# Fitting two helices to a CD2-associated protein-like target

How do you cover a surface that mixes oily side chains with charged and polar ones? Burying a ring or a leucine is usually favorable, but a polar neighbor that loses its water needs a new partner. That was the problem posed by this site on a CD2-associated protein-like sequence from Clupeocephala.

Here was the target: MEVLVLLDFEATMSDELTVHVGDVVKNVSKGKEEGWLEGELRGKRGMFPSNFAKEVPVYLIGDSNREPRSMRKCKFPL

And here was the starting design, a 73-residue minibinder with two helices: GFSREETLAILLEALESIKETMAKYNNYRKALKKAKGKSKGSIKKKEKRMKSFIAAMEKGSKKLDAKIAALQQ

In silico complex, binder last:
């Protein structure tokens, strides 16, 4: 499962993951505490608030096997 | 990318979820204070995590309010 980050979150504990709007967090699962997800971003794994992110179908965030034609931003920034 | 309407729906859903979480955690905070006599160290660690989590929720809801207002204009 992968999620699109909607809101910035800055880690406050060592098991938390700092994320920013527009990040795509990979290998997401339920976190160890209610209201948290756990996932991987830029080689780090940690927890972040579940309601700061939206689960997205893989086809919306680009398949890793696809050649990206551009690094185009979303039409509406989140 | 997302359309304006899709973005608005996503942000409204997130805002509703954040408000529900804040209400739930406020009740949980009250329950933790009532149980204070059982374990001071464990309760303090959970309270610290909960306080910073709630602070993040409050900040996030304000940011969502602003983003939603901008999209509705």
């Amino acid at each position: 499962m992968e999620v699109l980050v909607l809101l910035d979150f800055e880690a406050t504990m060592s098991d938390e993951l700092t994320v920013h709007v527009g990040d795509v967090v990979k290998n997401v699962s339920k976190g160890k505490e209610e209201g948290w997800l756990e996932g991987e971003l830029r080689g780090k794994r940690g927890m972040f608030p579940s309601n700061f992110a939206k689960e997205v179908p893989v086809y919306l965030i680009g398949d890793s096997n696809r050649e990206p034609r551009s690094m185009r931003k979303c039409k509406f920034p989140l | 990318g997302f359309s304006r309407e899709e973005t608005l729906a996503i942000l409204l859903e997130a805002l509703e979820s954040i408000k529900e979480t804040m209400a739930k955690y406020n009740n949980y905070r009250k329950a933790l204070k009532k149980a204070k006599g059982k374990s001071k160290g464990s309760i303090k660690k959970k309270e610290k995590r909960m306080k910073s989590f709630i602070a993040a929720m409050e900040k996030g809801s304000k940011k969502l309010d602003a983003k939603i207002a901008a999209l509705q204009q």

Every structure and outcome I describe came from prediction rather than measurement. A script chose the replacements, making each variant from the best design so far, which I'll call the incumbent.

## The first helix and the target's N51

We began with I to T at position 18, R to Y at 49 and L to I at 64. I18 had rested on the target's N51 and F52, and L64 on its L7. R49 had lain against target M13, E33 and W36, forming salt bridges with D15, E16 and E33.

Swapping these in was predicted to leave a far weaker binder. No reliable pose emerged. Tyrosine cannot supply arginine's charge, a plausible cause, though not one tested alone.

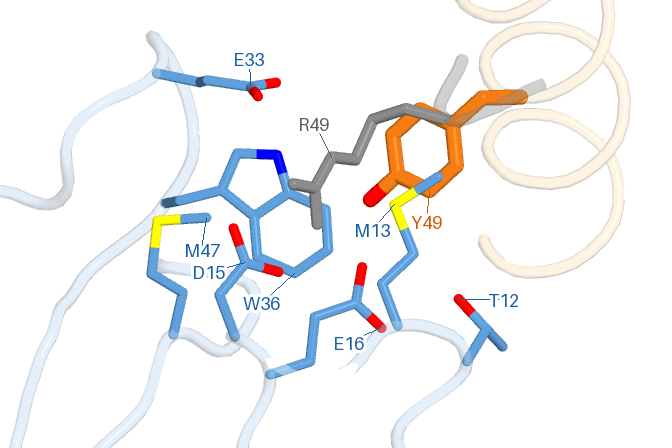
R to Y at 49, overlaid on the earlier pose near target D15, E16, E33 and W36, with the old side chain gray, the new orange and target residues blue. Throughout, dashed lines are the polar contacts of just the one model drawn; only those that persist from model to model count as bonds in the text.

Next came F to Y at position 2, A to L at 14, I to M at 18 and K to E at 24. On the target, F2 had touched L60, A14 had grazed L6 and N51, I18 had covered N51 and F52, and K24 had paired with E34.

Against the target, this variant was predicted to perform far worse than the incumbent. L14 packed against target L6 and M18 added L7, but positions 2 and 24 lost their partners, and binder I10 left L6. Perhaps the larger L14 displaced I10, or target E34 repelled the new acid.

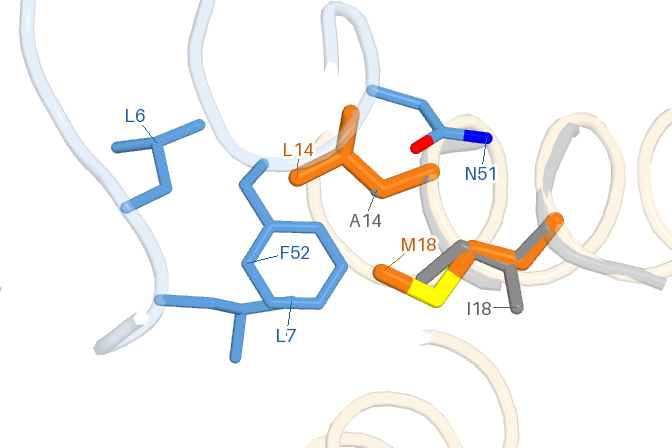
I to M at 18 and A to L at 14 near target L6, L7, N51 and F52, with the old binder superimposed on the new pose.

Now consider G to S at position 1, L to Y at 11 and K to R at 24. G1 had brushed target C74, L11 had no steady partner, and K24 had its salt bridge to target E34.

In simulations of the complex, this variant was predicted to bind more favorably than the incumbent, and took its place. Yet S1 and Y11 held no lasting contact, R24 only grazed E34, and binder F2 left target L60. The contacts did not explain the gain.

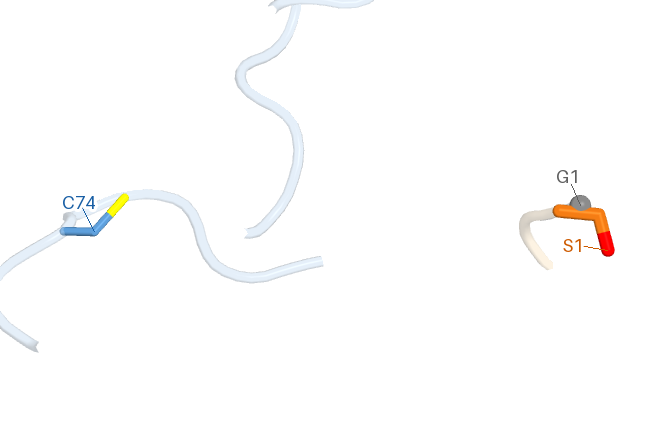
G to S at 1, beside target C74.

That design received S to N at position 17, I to H at 18 and K to V at 63. S17 had hydrogen-bonded to target N51, I18 had covered N51 and F52, and K63 had skimmed target L7.

The variant's predicted binding fell far short of the incumbent's. H18 kept both neighbors and V63 settled against L7, but N17 lost the hydrogen bond. That loss, or a polar ring against F52, may have been the cost.

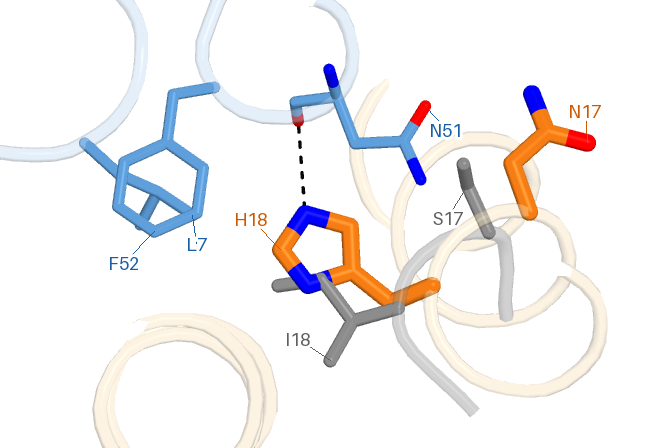
I to H at 18 and S to N at 17, with target L7, N51 and F52.

## The acidic patch and its aromatic neighbors

On the second helix came R to S at position 49, S to G at 52 and F to Y at 53. R49 had engaged the target's acids, S52 had hydrogen-bonded to its T12, and F53 had lain across its G35, W36 and P49.

These swaps were expected to weaken binding greatly. The complex could not be modelled with confidence. Serine probably left the acids unpartnered, and glycine may have loosened the helix.

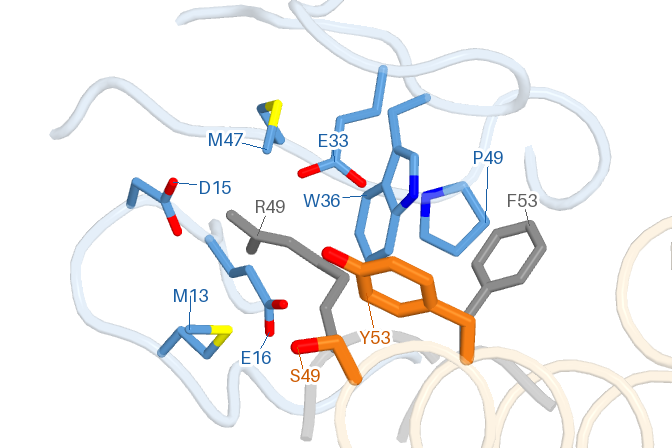
R to S at 49 and F to Y at 53, overlaid on the earlier pose near target E16, W36 and P49.

Another variant combined E to R at position 13, S to L at 17, R to N at 49 and L to K at 64. In that order, the old residues had grazed the target's K54, bonded to its N51, bridged its acids and touched its L7.

Its computed performance was far below the incumbent's, with no dependable pose. Several chemical matches were removed together, so any could have mattered.

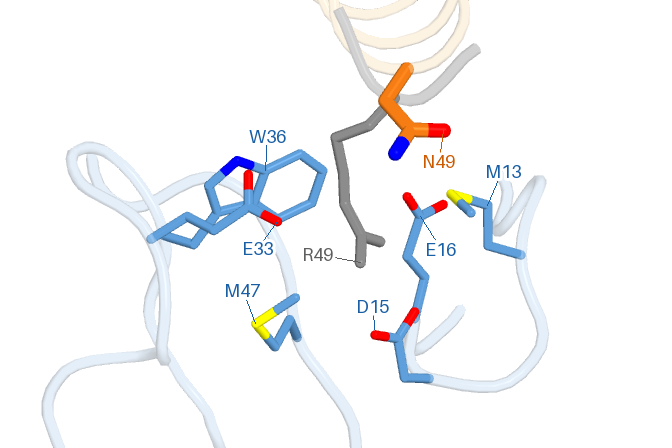
R to N at 49, overlaid on the earlier pose near target D15, E16 and E33.

Then we had F to L at position 2, I to F at 18, Y to T at 25 and R to E at 49. F2 had brushed target L4, I18 had met target N51 and F52, Y25 had no regular partner, and R49 had occupied the acidic patch.

This variant was predicted to bind far less favorably. Its placement was uncertain, but putting a negative charge among acids likely turned attraction into repulsion.

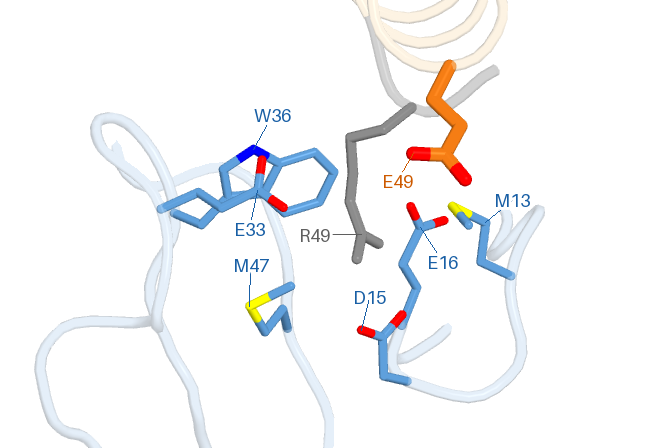
R to E at 49, overlaid on the earlier pose near target D15, E16 and E33.

What about E to Q at position 13, A to V at 56, M to K at 57 and L to V at 64? On the target, E13 had skimmed K54, A56 had nestled against F9 and F52, M57 had covered P49, N51 and F52, and L64 had met L7.

Predicted binding underperformed the incumbent's by a wide margin, and no convincing pose appeared. Lysine may have been costly to bury, and branched valine suits a helix less well than alanine or leucine.

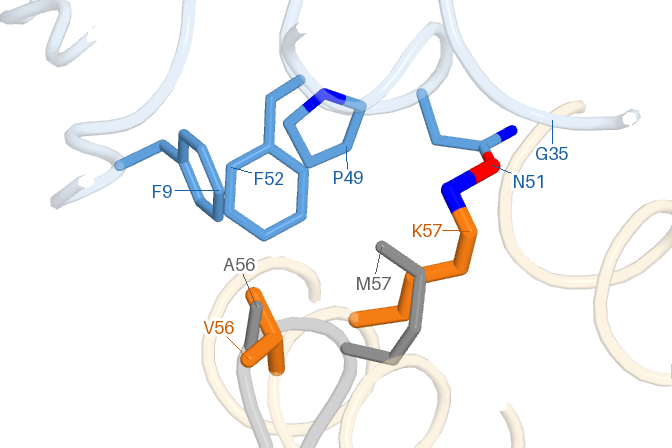
M to K at 57 and A to V at 56, with target F9, P49, N51 and F52.

## Around the target's L7 and T12

The next replacements were S to A at position 42, K to R at 45, K to I at 63 and K to R at 67. S42 had no steady partner, and K45 had leaned on target M13. K63 had just reached the target's L7, and K67 its L6, L7 and V21.

Swapping these in gave a stronger predicted binder, the new incumbent. A42 stayed free and R45 kept M13, while I63 packed against L7 and R67 hydrogen-bonded to the backbone of L6. Plausibly, a hydrophobic partner for leucine and a donor for the backbone secured a loose edge.

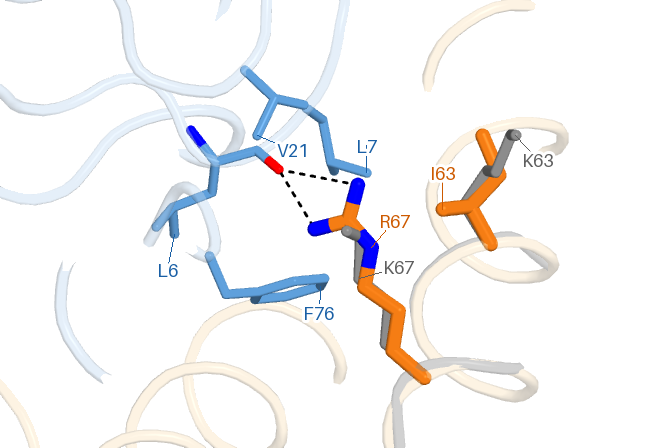
K to R at 67 and K to I at 63 near target L6, L7 and V21, with the old binder superimposed on the new pose.

From there came A to R at position 9, S to N at 52 and A to R at 55. Only S52 had a steady partner, touching and hydrogen-bonding to target T12.

Against the target, this variant was predicted to perform on par with the incumbent, which stayed. N52 preserved both interactions and neither arginine engaged, so the interface apparently changed little.

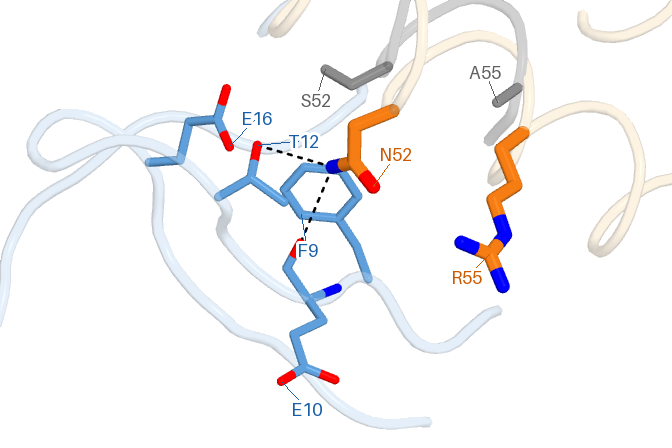
S to N at 52 and A to R at 55, with target F9, E10, T12 and E16.

Take S to R at position 1, M to F at 57 and I to M at 63. S1 had grazed the target's C74, M57 had covered its P49, N51 and F52, and I63 had met its L7.

The simulated complex was far less favorable. M63 reached target L7 and V21, but R1 and F57 held nothing steadily. The pose shifted: despite gains at target K54 and N51, binder F53 left G35 and W36, and binder S52 stopped packing against T12. Perhaps a rigid ring could not fit where methionine had.

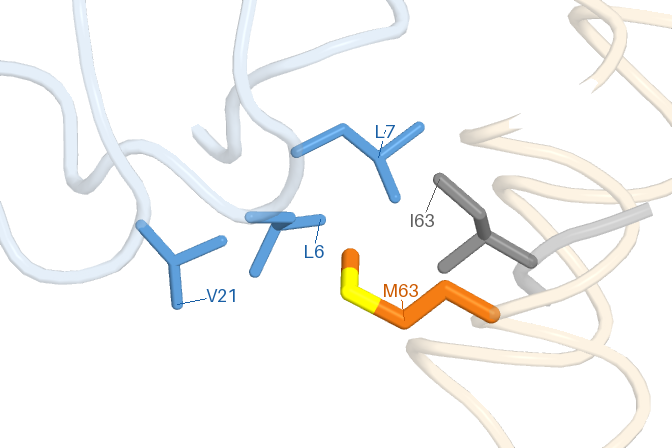
I to M at 63, with target L6, L7 and V21.

## Across the target's W36 and P49

We then saw S to Y at position 3, T to N at 21, R to M at 49 and F to V at 53. On the target, S3 had brushed K73, T21 had bonded to N51, R49 had bridged the acids, and F53 had covered G35, W36 and P49.

Modelled binding trailed the incumbent's badly. In a shifted pose, N21 kept its bond, M49 retained only W36, and Y3 and V53 had no stable contacts. Binder S52 also lost target T12, and I18 lost target F52. Losing both charge and ring probably unseated the helix.

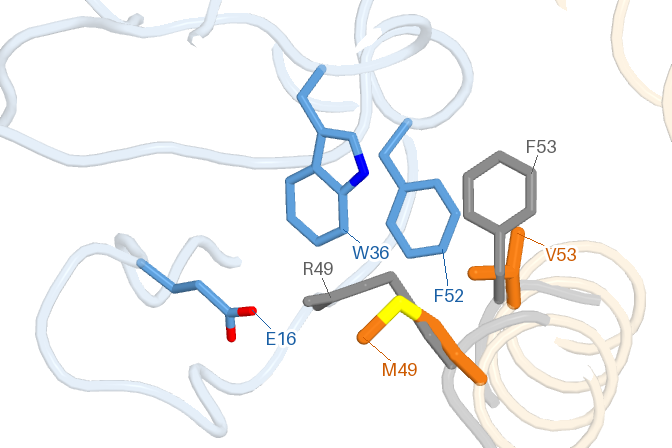
R to M at 49 and F to V at 53 near target E16, W36 and F52, with the old binder superimposed on the new pose.

Another set was I to E at position 18, R to E at 49, F to I at 53 and L to F at 64. These positions had met, respectively, the target's N51 and F52, its acids, its W36 region and its L7.

The swaps were predicted to leave a much weaker binder, without a trustworthy pose. One new acid faced a ring and the other faced acids, both likely mismatches.

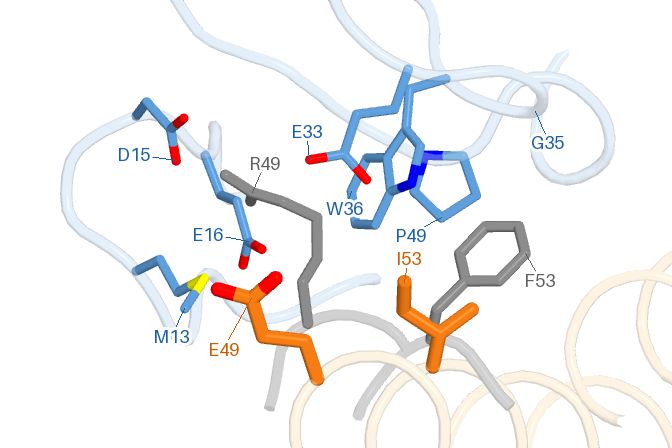
R to E at 49 and F to I at 53, overlaid on the earlier pose near target E16, E33 and W36.

Next were R to K at position 45, R to E at 49 and A to V at 56. Both arginines had touched target M13, R49 also held W36 and the acids, and A56 had faced target F9 and F52.

This variant performed far worse in prediction and could not be placed confidently. Lysine at 45 had served in earlier incumbents, so I would suspect the charge reversal or the valine.

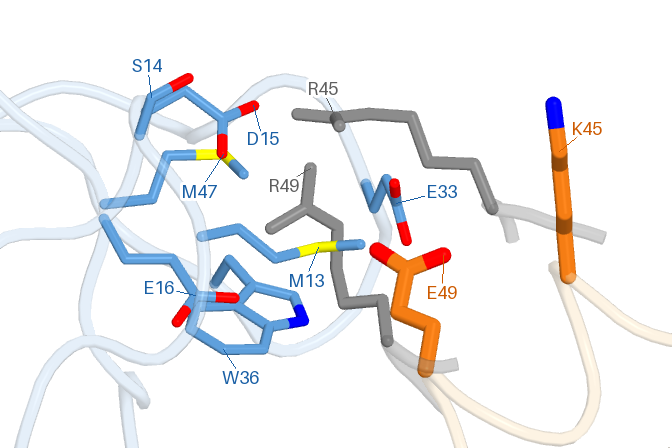
R to E at 49 and R to K at 45, overlaid on the earlier pose near target M13, D15 and E16.

Then came K to R at position 44, M to T at 50 and M to Q at 57. Only M57 had steadily touched the target, at P49, N51 and F52.

In simulations, this variant was predicted to bind more favorably, and it became the incumbent. R44 and T50 stayed unengaged, while Q57 traded packing for a hydrogen bond to N51. Binder F2 and S17 gained packing against target K54 and N51, though F53 lost target G35 and A56 lost target F52. Pairing two amides may have helped, but glutamine was never tested alone.

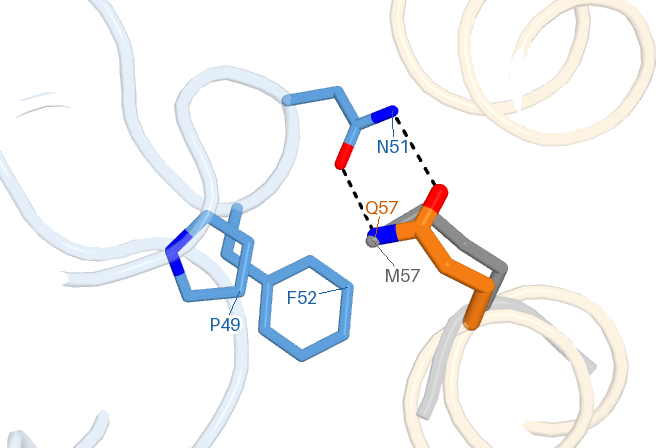
M to Q at 57, with target P49, N51 and F52.

Onto that went S to V at position 1, Y to F at 25, R to G at 49 and F to Y at 53. S1 had been free, Y25 had bonded to the backbone of target E34, R49 had held the acidic patch, and F53 had covered target W36 and P49.

Computed binding greatly underperformed the incumbent's. Y53 kept its packing and hydrogen-bonded to the backbone of target G35, and A56 regained target F52. But V1 and F25 had no steady partners, and G49 merely grazed target M13. The lost salt bridges probably outweighed the gains.

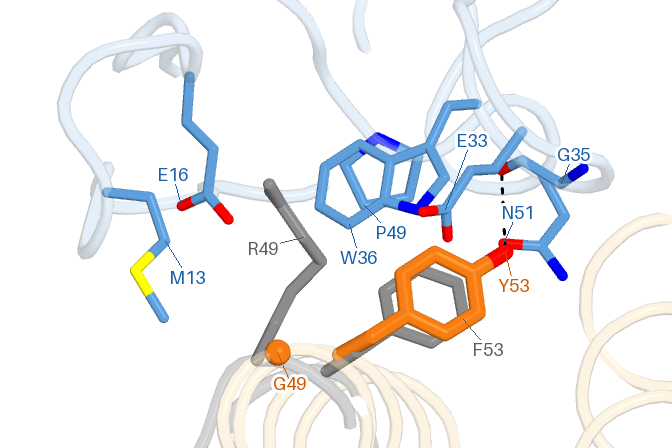
F to Y at 53 and R to G at 49, with target M13, G35, W36 and P49.

## From the target's L6 to its F52

Consider S to W at position 1, Y to W at 11 and R to E at 67. Only R67 had a steady contact, its bond to the backbone of target L6.

Swapping these in made the predicted binder far weaker. On the target, W1 brushed L60 and L78, W11 met F76, and E67 formed a salt bridge with K75. These contacts, mostly near the chain's end, seemingly could not make up for the backbone bond and binder S17's lost packing against N51.

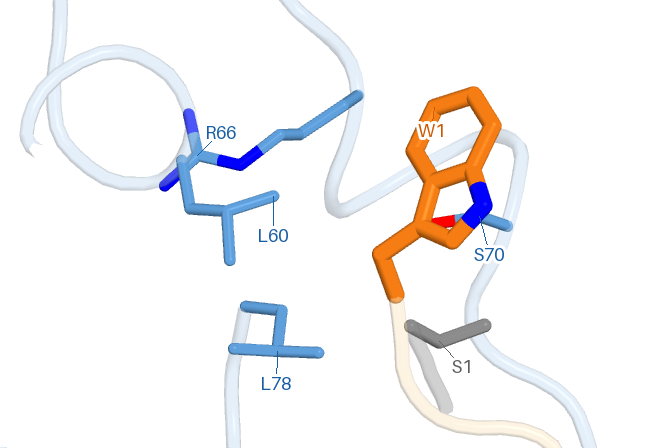
S to W at 1 near target L60 and L78, with the old binder superimposed on the new pose.

Another variant carried I to H at position 18, G to Y at 60 and R to F at 67. I18 had touched the target's N51, G60 had skimmed its L7 and F52, and R67 had bonded to its L6.

It was predicted to perform far worse than the incumbent, and its pose was unresolved. Tyrosine may have crowded the space that glycine left, and phenylalanine's side chain could not donate the hydrogen bond.

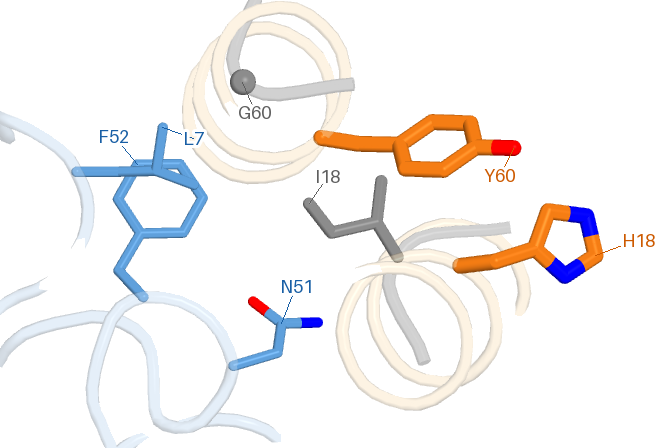
I to H at 18 and G to Y at 60, overlaid on the earlier pose near target L7, N51 and F52.

Now take T to V at position 7, S to Y at 17, A to V at 56 and Q to M at 57. T7 had no steady partner, S17 and Q57 had bonded to target N51, and A56 had touched target F9.

This variant's modelled binding was far less favorable than the incumbent's. V7 stayed free, Y17 hydrogen-bonded to target S50, V56 added target F52, and M57 recovered its old packing. Binder R24 gained a salt bridge to E34, while binder S52 lost packing against T12. Giving up the bonds to N51, or crowding the interface, may have cost more than the additions returned.

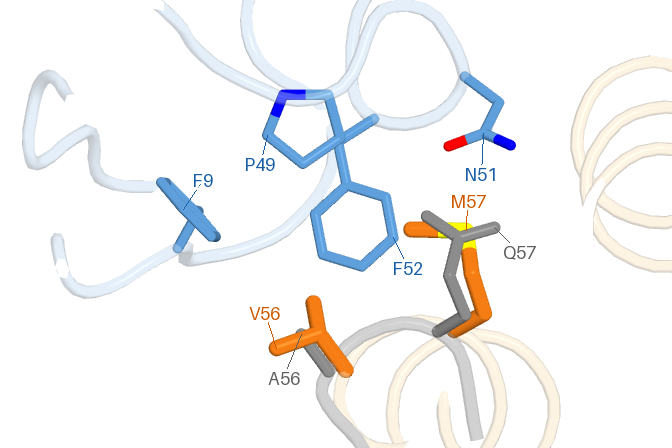
Q to M at 57 and A to V at 56, with target F9, P49, N51 and F52.

## The whole interface

The best design was the variant that introduced Q57, and its predicted binding was far better than the start's. It also carried S1, Y11, R24, A42, R44, R45, T50, I63 and R67.

Its sequence was: SFSREETLAIYLEALESIKETMARYNNYRKALKKAKGKSKGAIRRKEKRTKSFIAAQEKGSKILDARIAALQQ

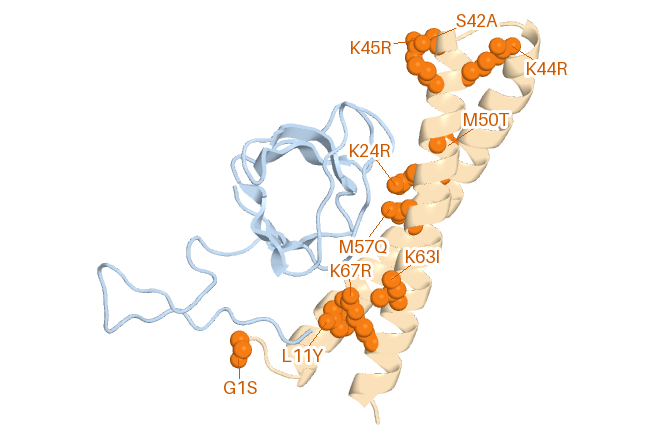
The final complex, with the target pale blue, the binder pale orange and side chains that differ from the start as orange spheres.

So what did this target want? Replacements always came in groups, so these lessons are inferences. The predictions favored arginine at binder position 49, pairing with target D15, E16 and E33 while lying against M13 and W36. Every variant without it fared far worse. Nearby, they favored an aromatic ring at 53 over target W36 and P49, serine or asparagine at 52 for target T12, and small residues at 56 and 60.

Around target N51, they favored hydrogen-bonding side chains at 17, 21 and 57, with isoleucine at 18. By target L6 and L7, they favored aliphatic residues at 10, 63 and 64, and arginine at 67 to reach the backbone.

They argued against acids at 18, 49 or 67, valine at 56, and lysine or phenylalanine at 57. New contacts alone were a poor guide: several variants gained some while giving up well-matched ones, and their predicted binding fell sharply.